# Mutations in a minibinder against a Nocardia PPOX class F420-dependent enzyme

The target is a PPOX class F420-dependent enzyme from Nocardia, possibly a single domain of it. Its site combines a largely hydrophobic helix with neighbouring strands and loops. All structures and binding effects described here are computed, not measured.

Target sequence: MLWWDASTVRVTRSVASGPWPTVAHLVIPIDRGQLAFRLSSGSSEARQLARDPRVIVQAGDWRGRPAVGSRQHQGVAEVVHAGPLFDKITAGLELKYGMRLGLAELYHRMALGSAPYGDLAVVVTVHETALMPPVG

Starting binder, 94 residues: NERNKLLKKRMKKFLKKLKKAIAKVSKELAEFVEEMIEKVDKVDVDDIPDPDDGNEFSEDNKLTNILFEVLDRLEKLAKASKVLRKTIKKFLKQ

Predicted structure:
Amino acid sequence: MLWWDASTVRVTRSVASGPWPTVAHLVIPIDRGQLAFRLSSGSSEARQLARDPRVIVQAGDWRGRPAVGSRQHQGVAEVVHAGPLFDKITAGLELKYGMRLGLAELYHRMALGSAPYGDLAVVVTVHETALMPPVG
Amino acid sequence: NERNKLLKKRMKKFLKKLKKAIAKVSKELAEFVEEMIEKVDKVDVDDIPDPDDGNEFSEDNKLTNILFEVLDRLEKLAKASKVLRKTIKKFLKQ
């Protein structure tokens, strides 16, 4: 599991009908078989994950495309509110991304105004599957 | 579509402020940022995804493609220049 090397994580939400939405996020590993990212509590993604935590995750590039050689994995999302785990995830993202995290925050302010940025975290427990080595 | 017009306007304003801040340090980088401002002007608002969390990384988002191109160039030059590194860091904290 090489989520530290992934530029983003593509997160596909499992919905009952219609196309399954995919959104790319900044990502870190946090424990064996677990990855984490943050999102806005005001996002439709946050609401949907609270209702149905099943996700498909895949390593992504900076344009949110599937990373070369990456595979899709099933997982279960768990929303993490303010507290020690949230702080750990935030610190890890800051360490990994540096200036790029600041730019993501800036774009969010320009695009979404006063909506909170990164005030919730999500931990995905990735189910073991037949894996290809991650690329990129 | 009015939200995307506002986003485009805000992006141009940000890049113009960035250009002014870095012009004191690097004329070449300021000229590069000016080229990127011209590219933002040419982006069709109808081709920008509706703003939502995470859309900054969508390959269809031509505005963020330009923004990340600027960031890539800034990071390369910031490795070679303490002054530029400090200027960019201070500017991004605003």

Initially, binder helices 1, 3 and 4 meet the target helix from M99 to A111, while a binder loop carrying F57 and E59 reaches the target's W62 to R65 loop. Each step mutates the current lead, the best design so far, and only improvements are carried forward.

Step 1. With D52E, the predicted interaction with the target suffers. This binder loop residue grazes target S44 and L112 as aspartate, and only L112 as glutamate. Binder M11 also loses target M110 and binder F57 loses target T8, so the cost may be indirect.

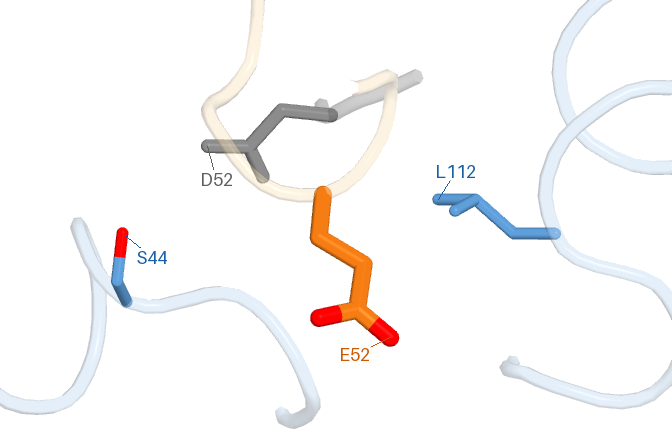
D52E near target S44 and L112, with the old side chain gray, the new one orange and target residues blue. Throughout, dashed lines are the polar contacts of just the one model drawn; a bond that most other predictions lack is treated as absent in the text.

Step 2. L7A is modelled as an affinity-reducing change. In helix 1, leucine rests against target Y107, M110 and A111, whereas alanine reaches only A111. The shorter side chain probably leaves this hydrophobic patch less well covered.

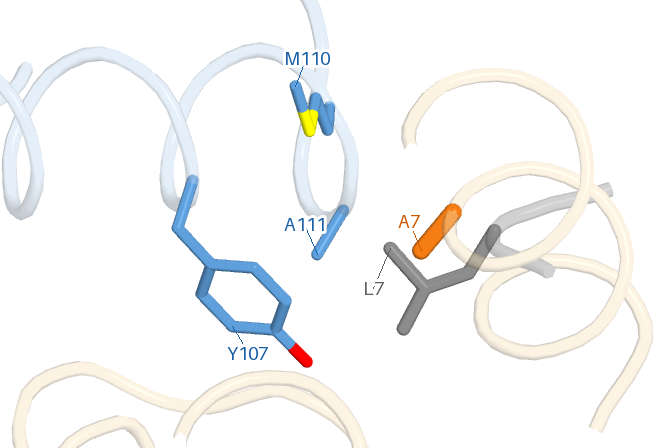
L7A beside target Y107, M110 and A111.

Step 3. With E56Y in place, predicted binding is stronger, and this variant becomes the current lead. The loop glutamate lies against target Y107 alone; tyrosine adds packing with H108 and Y117 and a hydrogen bond to H108. A ring with a polar tip appears to suit this aromatic cluster, even though binder M11 loses its contacts with target Y107 and M110.

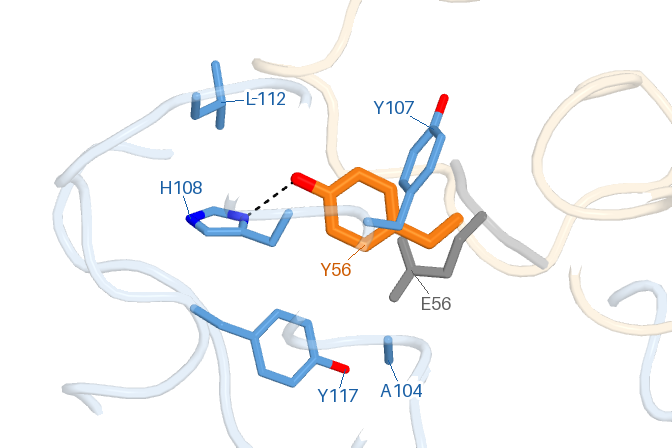
E56Y among target Y107, H108 and Y117.

Step 4. Introduced into the new lead, Y56I is a setback for computed binding. Isoleucine touches target A104 and Y107 but gives up H108 and Y117, including the hydrogen bond. Hydrophobicity alone seems not to replace tyrosine's reach and hydroxyl group.

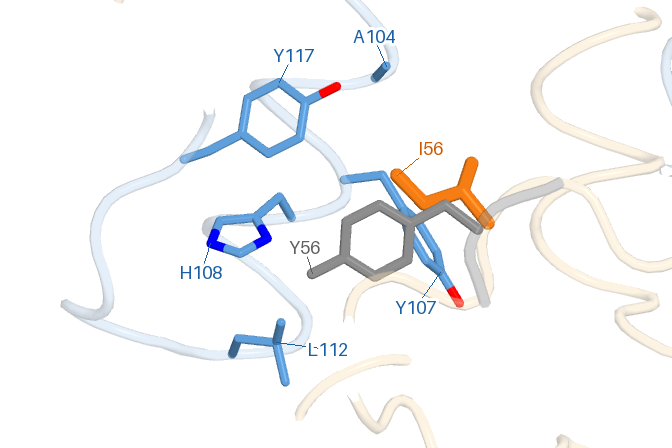
Y56I with target A104, Y107, H108 and Y117.

Step 5. By the model's reckoning, the D53F variant is a weaker binder than the current lead. The loop aspartate only brushes target V23, while phenylalanine meets S40, G42, S43, L112 and A115. These added contacts do not explain the decline.

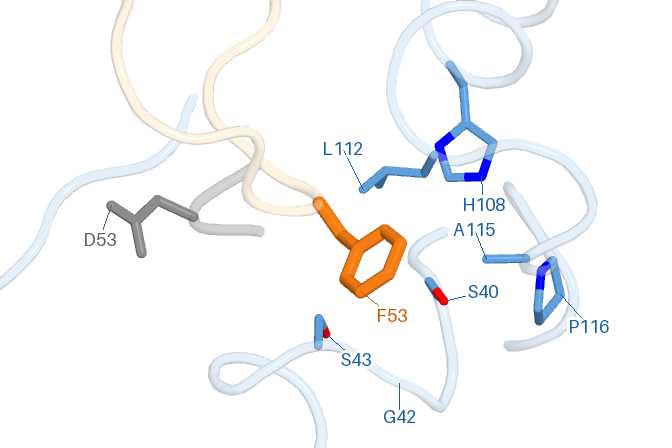
D53F near target S40, G42, S43, L112 and A115, with the old binder laid onto the new pose.

Step 6. The modelled interaction benefits from T64F, which joins E56Y in the current lead. In helix 3, threonine contacts target Y107, and phenylalanine spans both L103 and Y107, plausibly filling out the hydrophobic interface. Binder M11 regains target Y107 and M110 and binder F14 reaches M110, although binder F57 loses target A24.

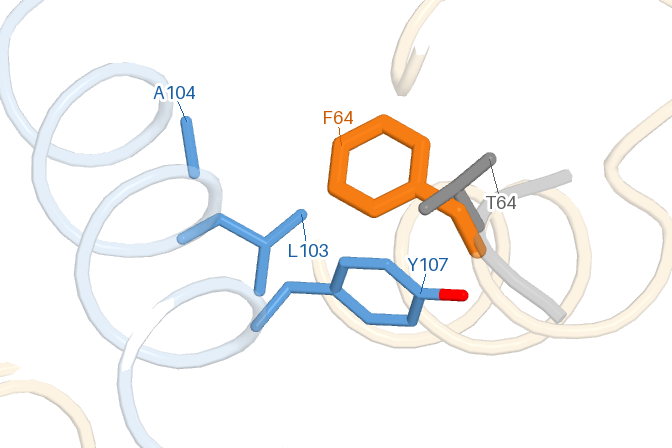
T64F against target L103, A104 and Y107.

Step 7. F57Q is predicted to reduce affinity sharply. The loop phenylalanine nestles among target T8, L26, W62 and A104, with a backbone hydrogen bond to G64. Glutamine keeps only T8 and L26, suggesting that a large nonpolar ring helps seat this loop.

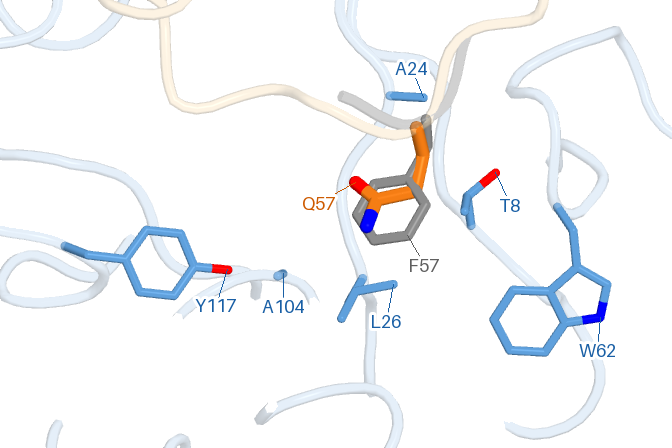
F57Q among target T8, L26, W62 and A104.

Step 8. With N55D in place, expected binding is about the same, and the current lead stands. The loop asparagine contacts target V23 and hydrogen-bonds to the A24 backbone, whereas aspartate merely skims T22, V23 and A24. The original contacts apparently contribute little.

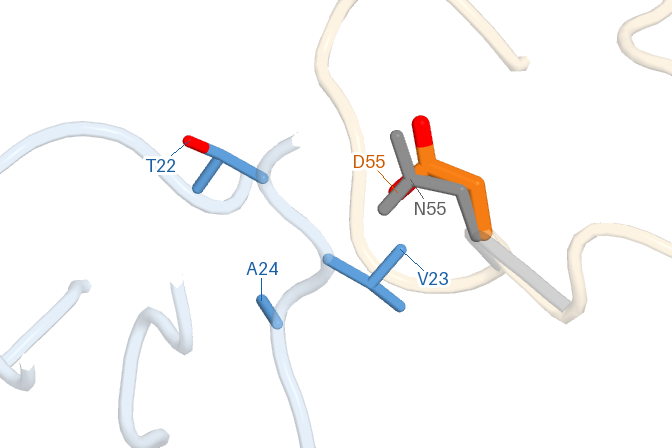
N55D beside target T22, V23 and A24.

Step 9. Introduced together, F57W, E59R and F91Q set predicted binding back. Tryptophan keeps most contacts of position 57, exchanging target A104 for A24. At loop position 59, arginine retains the backbone hydrogen bond to target R63 but no longer packs against it, and puts a positive charge beside target R65. In helix 4, glutamine loses phenylalanine's faint contact with target L106. Charge repulsion may contribute, but no mutation is isolated.

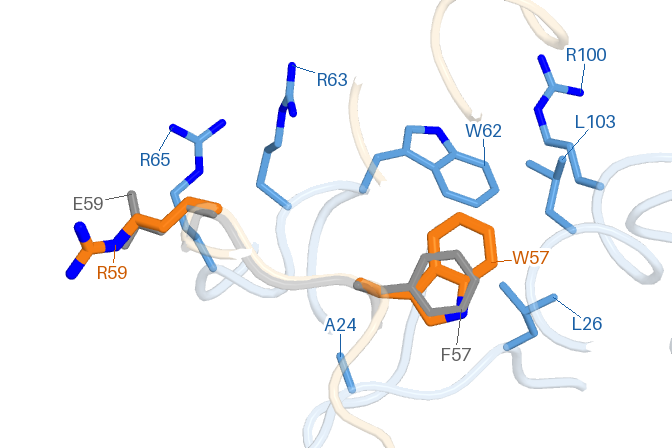
F57W and E59R with target A24, L26, W62, R63 and R65.

Step 10. The model rates the variant with E75K, R85K and T87S about as good a binder as the current lead, so it is not kept. In helix 3, K75 touches target M99 but replaces a salt bridge to R100 with a like charge. In helix 4, K85 packs against M99 more closely than arginine does, and position 87 stays off the interface. Gains and losses may cancel, or each may be small.

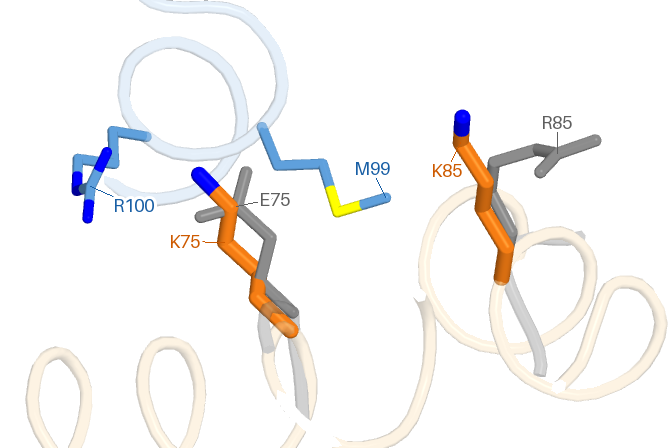
E75K and R85K near target M99 and R100.

Step 11. With L67F, the computed interaction suffers greatly. This helix 3 position keeps target L103 and Y107 and adds L106. However, binder F64 and L92 lose target L103, and binder K89 loses target M99, suggesting that the ring crowds its neighbours off the target helix.

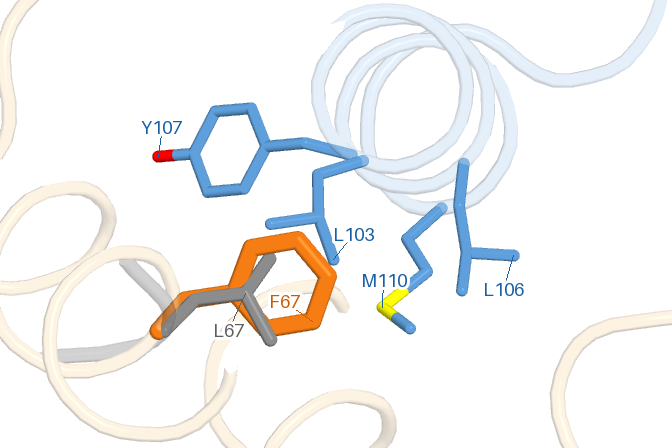
L67F against target L103, L106 and Y107.

Step 12. M11L is an affinity-neutral change in the model and is not adopted. In helix 1, methionine contacts target Y107 and M110, while leucine keeps only M110; binder F57 also regains target A24. Either hydrophobic side chain seems adequate.

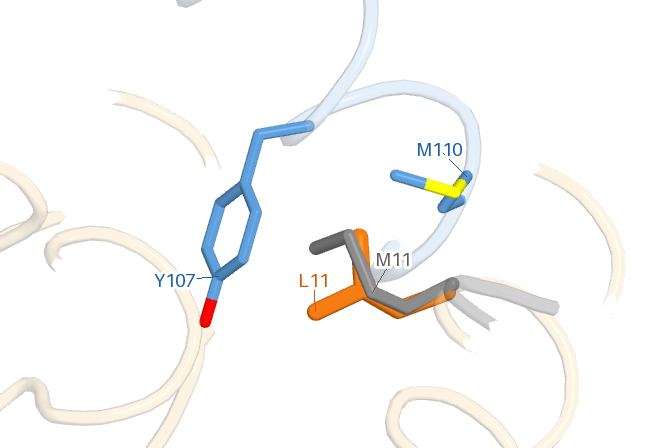
M11L beside target Y107 and M110.

Step 13. With L71I in place, predicted binding is weaker than for the current lead. Leucine in helix 3 spans target M99, R100 and L103, but isoleucine holds only L103, which binder L92 no longer touches. Branching nearer the backbone probably fits this surface less well.

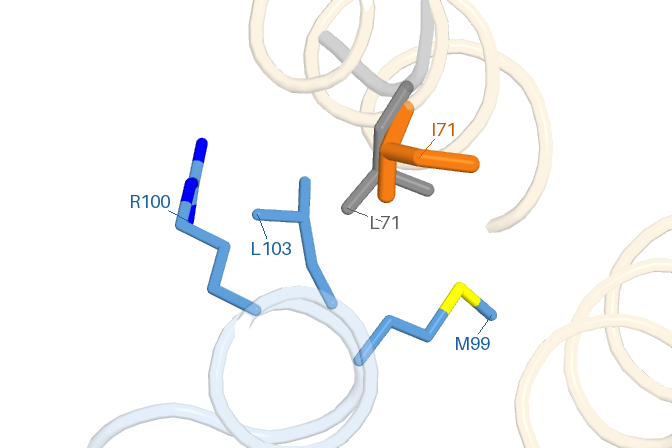
L71I with target M99, R100 and L103.

Step 14. Together, R10V, F64W and K93E are a large setback for modelled binding. In helix 1, valine still touches target M110 but cannot make arginine's hydrogen bond to its backbone. W64 adds target A104 to L103 and Y107, while binder F57, L63 and F68 each lose a contact with that patch. In helix 4, E93 loses lysine's marginal contact with target R109. Crowding and the missing hydrogen bond are both plausible causes, but cannot be separated.

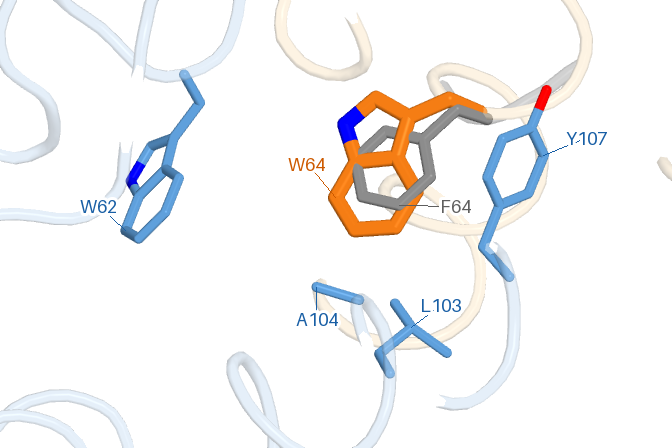
F64W among target W62, L103, A104 and Y107.

Step 15. By the model's reckoning, the variant with D52E, D53P and F68Q is a stronger binder, and it becomes the current lead. Position 52 still only grazes target L112, while P53 settles against it in place of aspartate's slight contact with V23. In helix 3, Q68 trades phenylalanine's packing against target W62, R100 and L103 for hydrogen bonds to R100 and the W62 backbone. Binder E59 also regains a salt bridge with target R65. Polar pairing and a stiffer loop may both help, but the credit belongs to the set, which includes a mutation that is unfavorable alone in step 1.

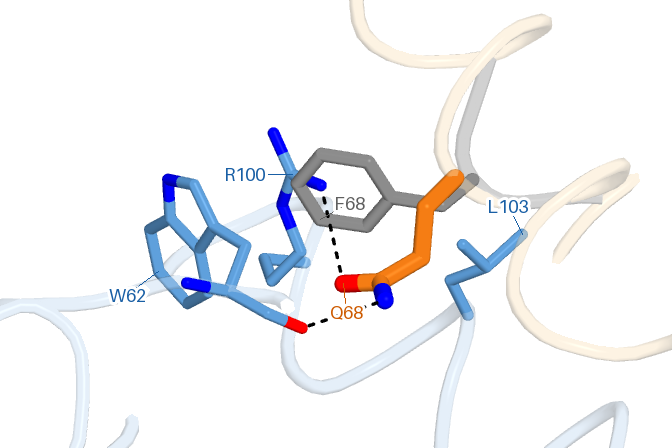
F68Q near target W62, R100 and L103.

Step 16. The predicted interaction is essentially unaffected by Q94Y, which is not retained. The binder's terminal residue exchanges a backbone hydrogen bond to target R109 for packing against L106 and M110, apparently an even trade.

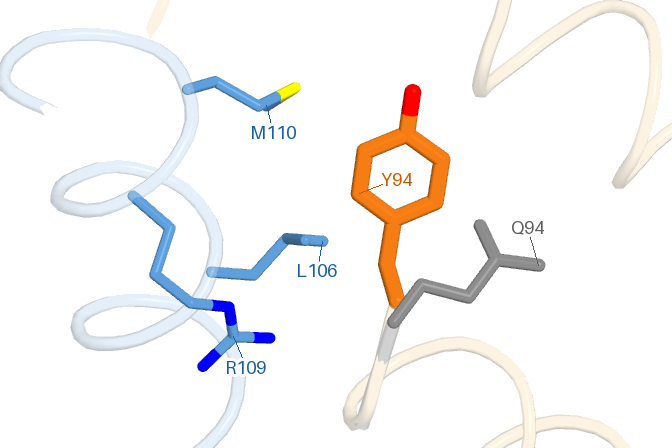
Q94Y beside target L106, R109 and M110.

The best design overall comes from step 15 and carries D52E, D53P, E56Y, T64F and F68Q. It is predicted to bind far better than the starting design, and its interface is modelled with confidence.

Final binder: NERNKLLKKRMKKFLKKLKKAIAKVSKELAEFVEEMIEKVDKVDVDDIPDPEPGNYFSEDNKLFNILQEVLDRLEKLAKASKVLRKTIKKFLKQ

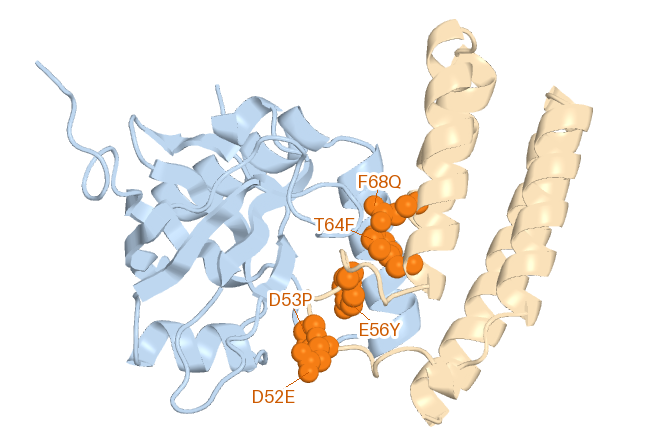
The final complex, with the target pale blue, the binder pale orange and side chains that differ from the start as orange spheres.

The predictions favor a binder that covers the target helix with closely fitted hydrophobic side chains: leucine at binder positions 7, 67 and 71, and phenylalanine at 64. In the binder loop, they favor tyrosine at 56 for target Y107, H108 and Y117, and phenylalanine at 57 for the patch around L26 and W62. Binder R10, E59 and Q68 supply polar contacts and P53 adds packing, although support for these choices comes only from combined mutations. Binder positions 11, 55 and 94 tolerate the substitutions tried.

The predictions argue against shortening binder L7, changing the branching of L71, giving up the ring at 56 or 57, or placing phenylalanine at 53 or 67. Added bulk is best avoided where it costs neighbouring residues their hold on target L103.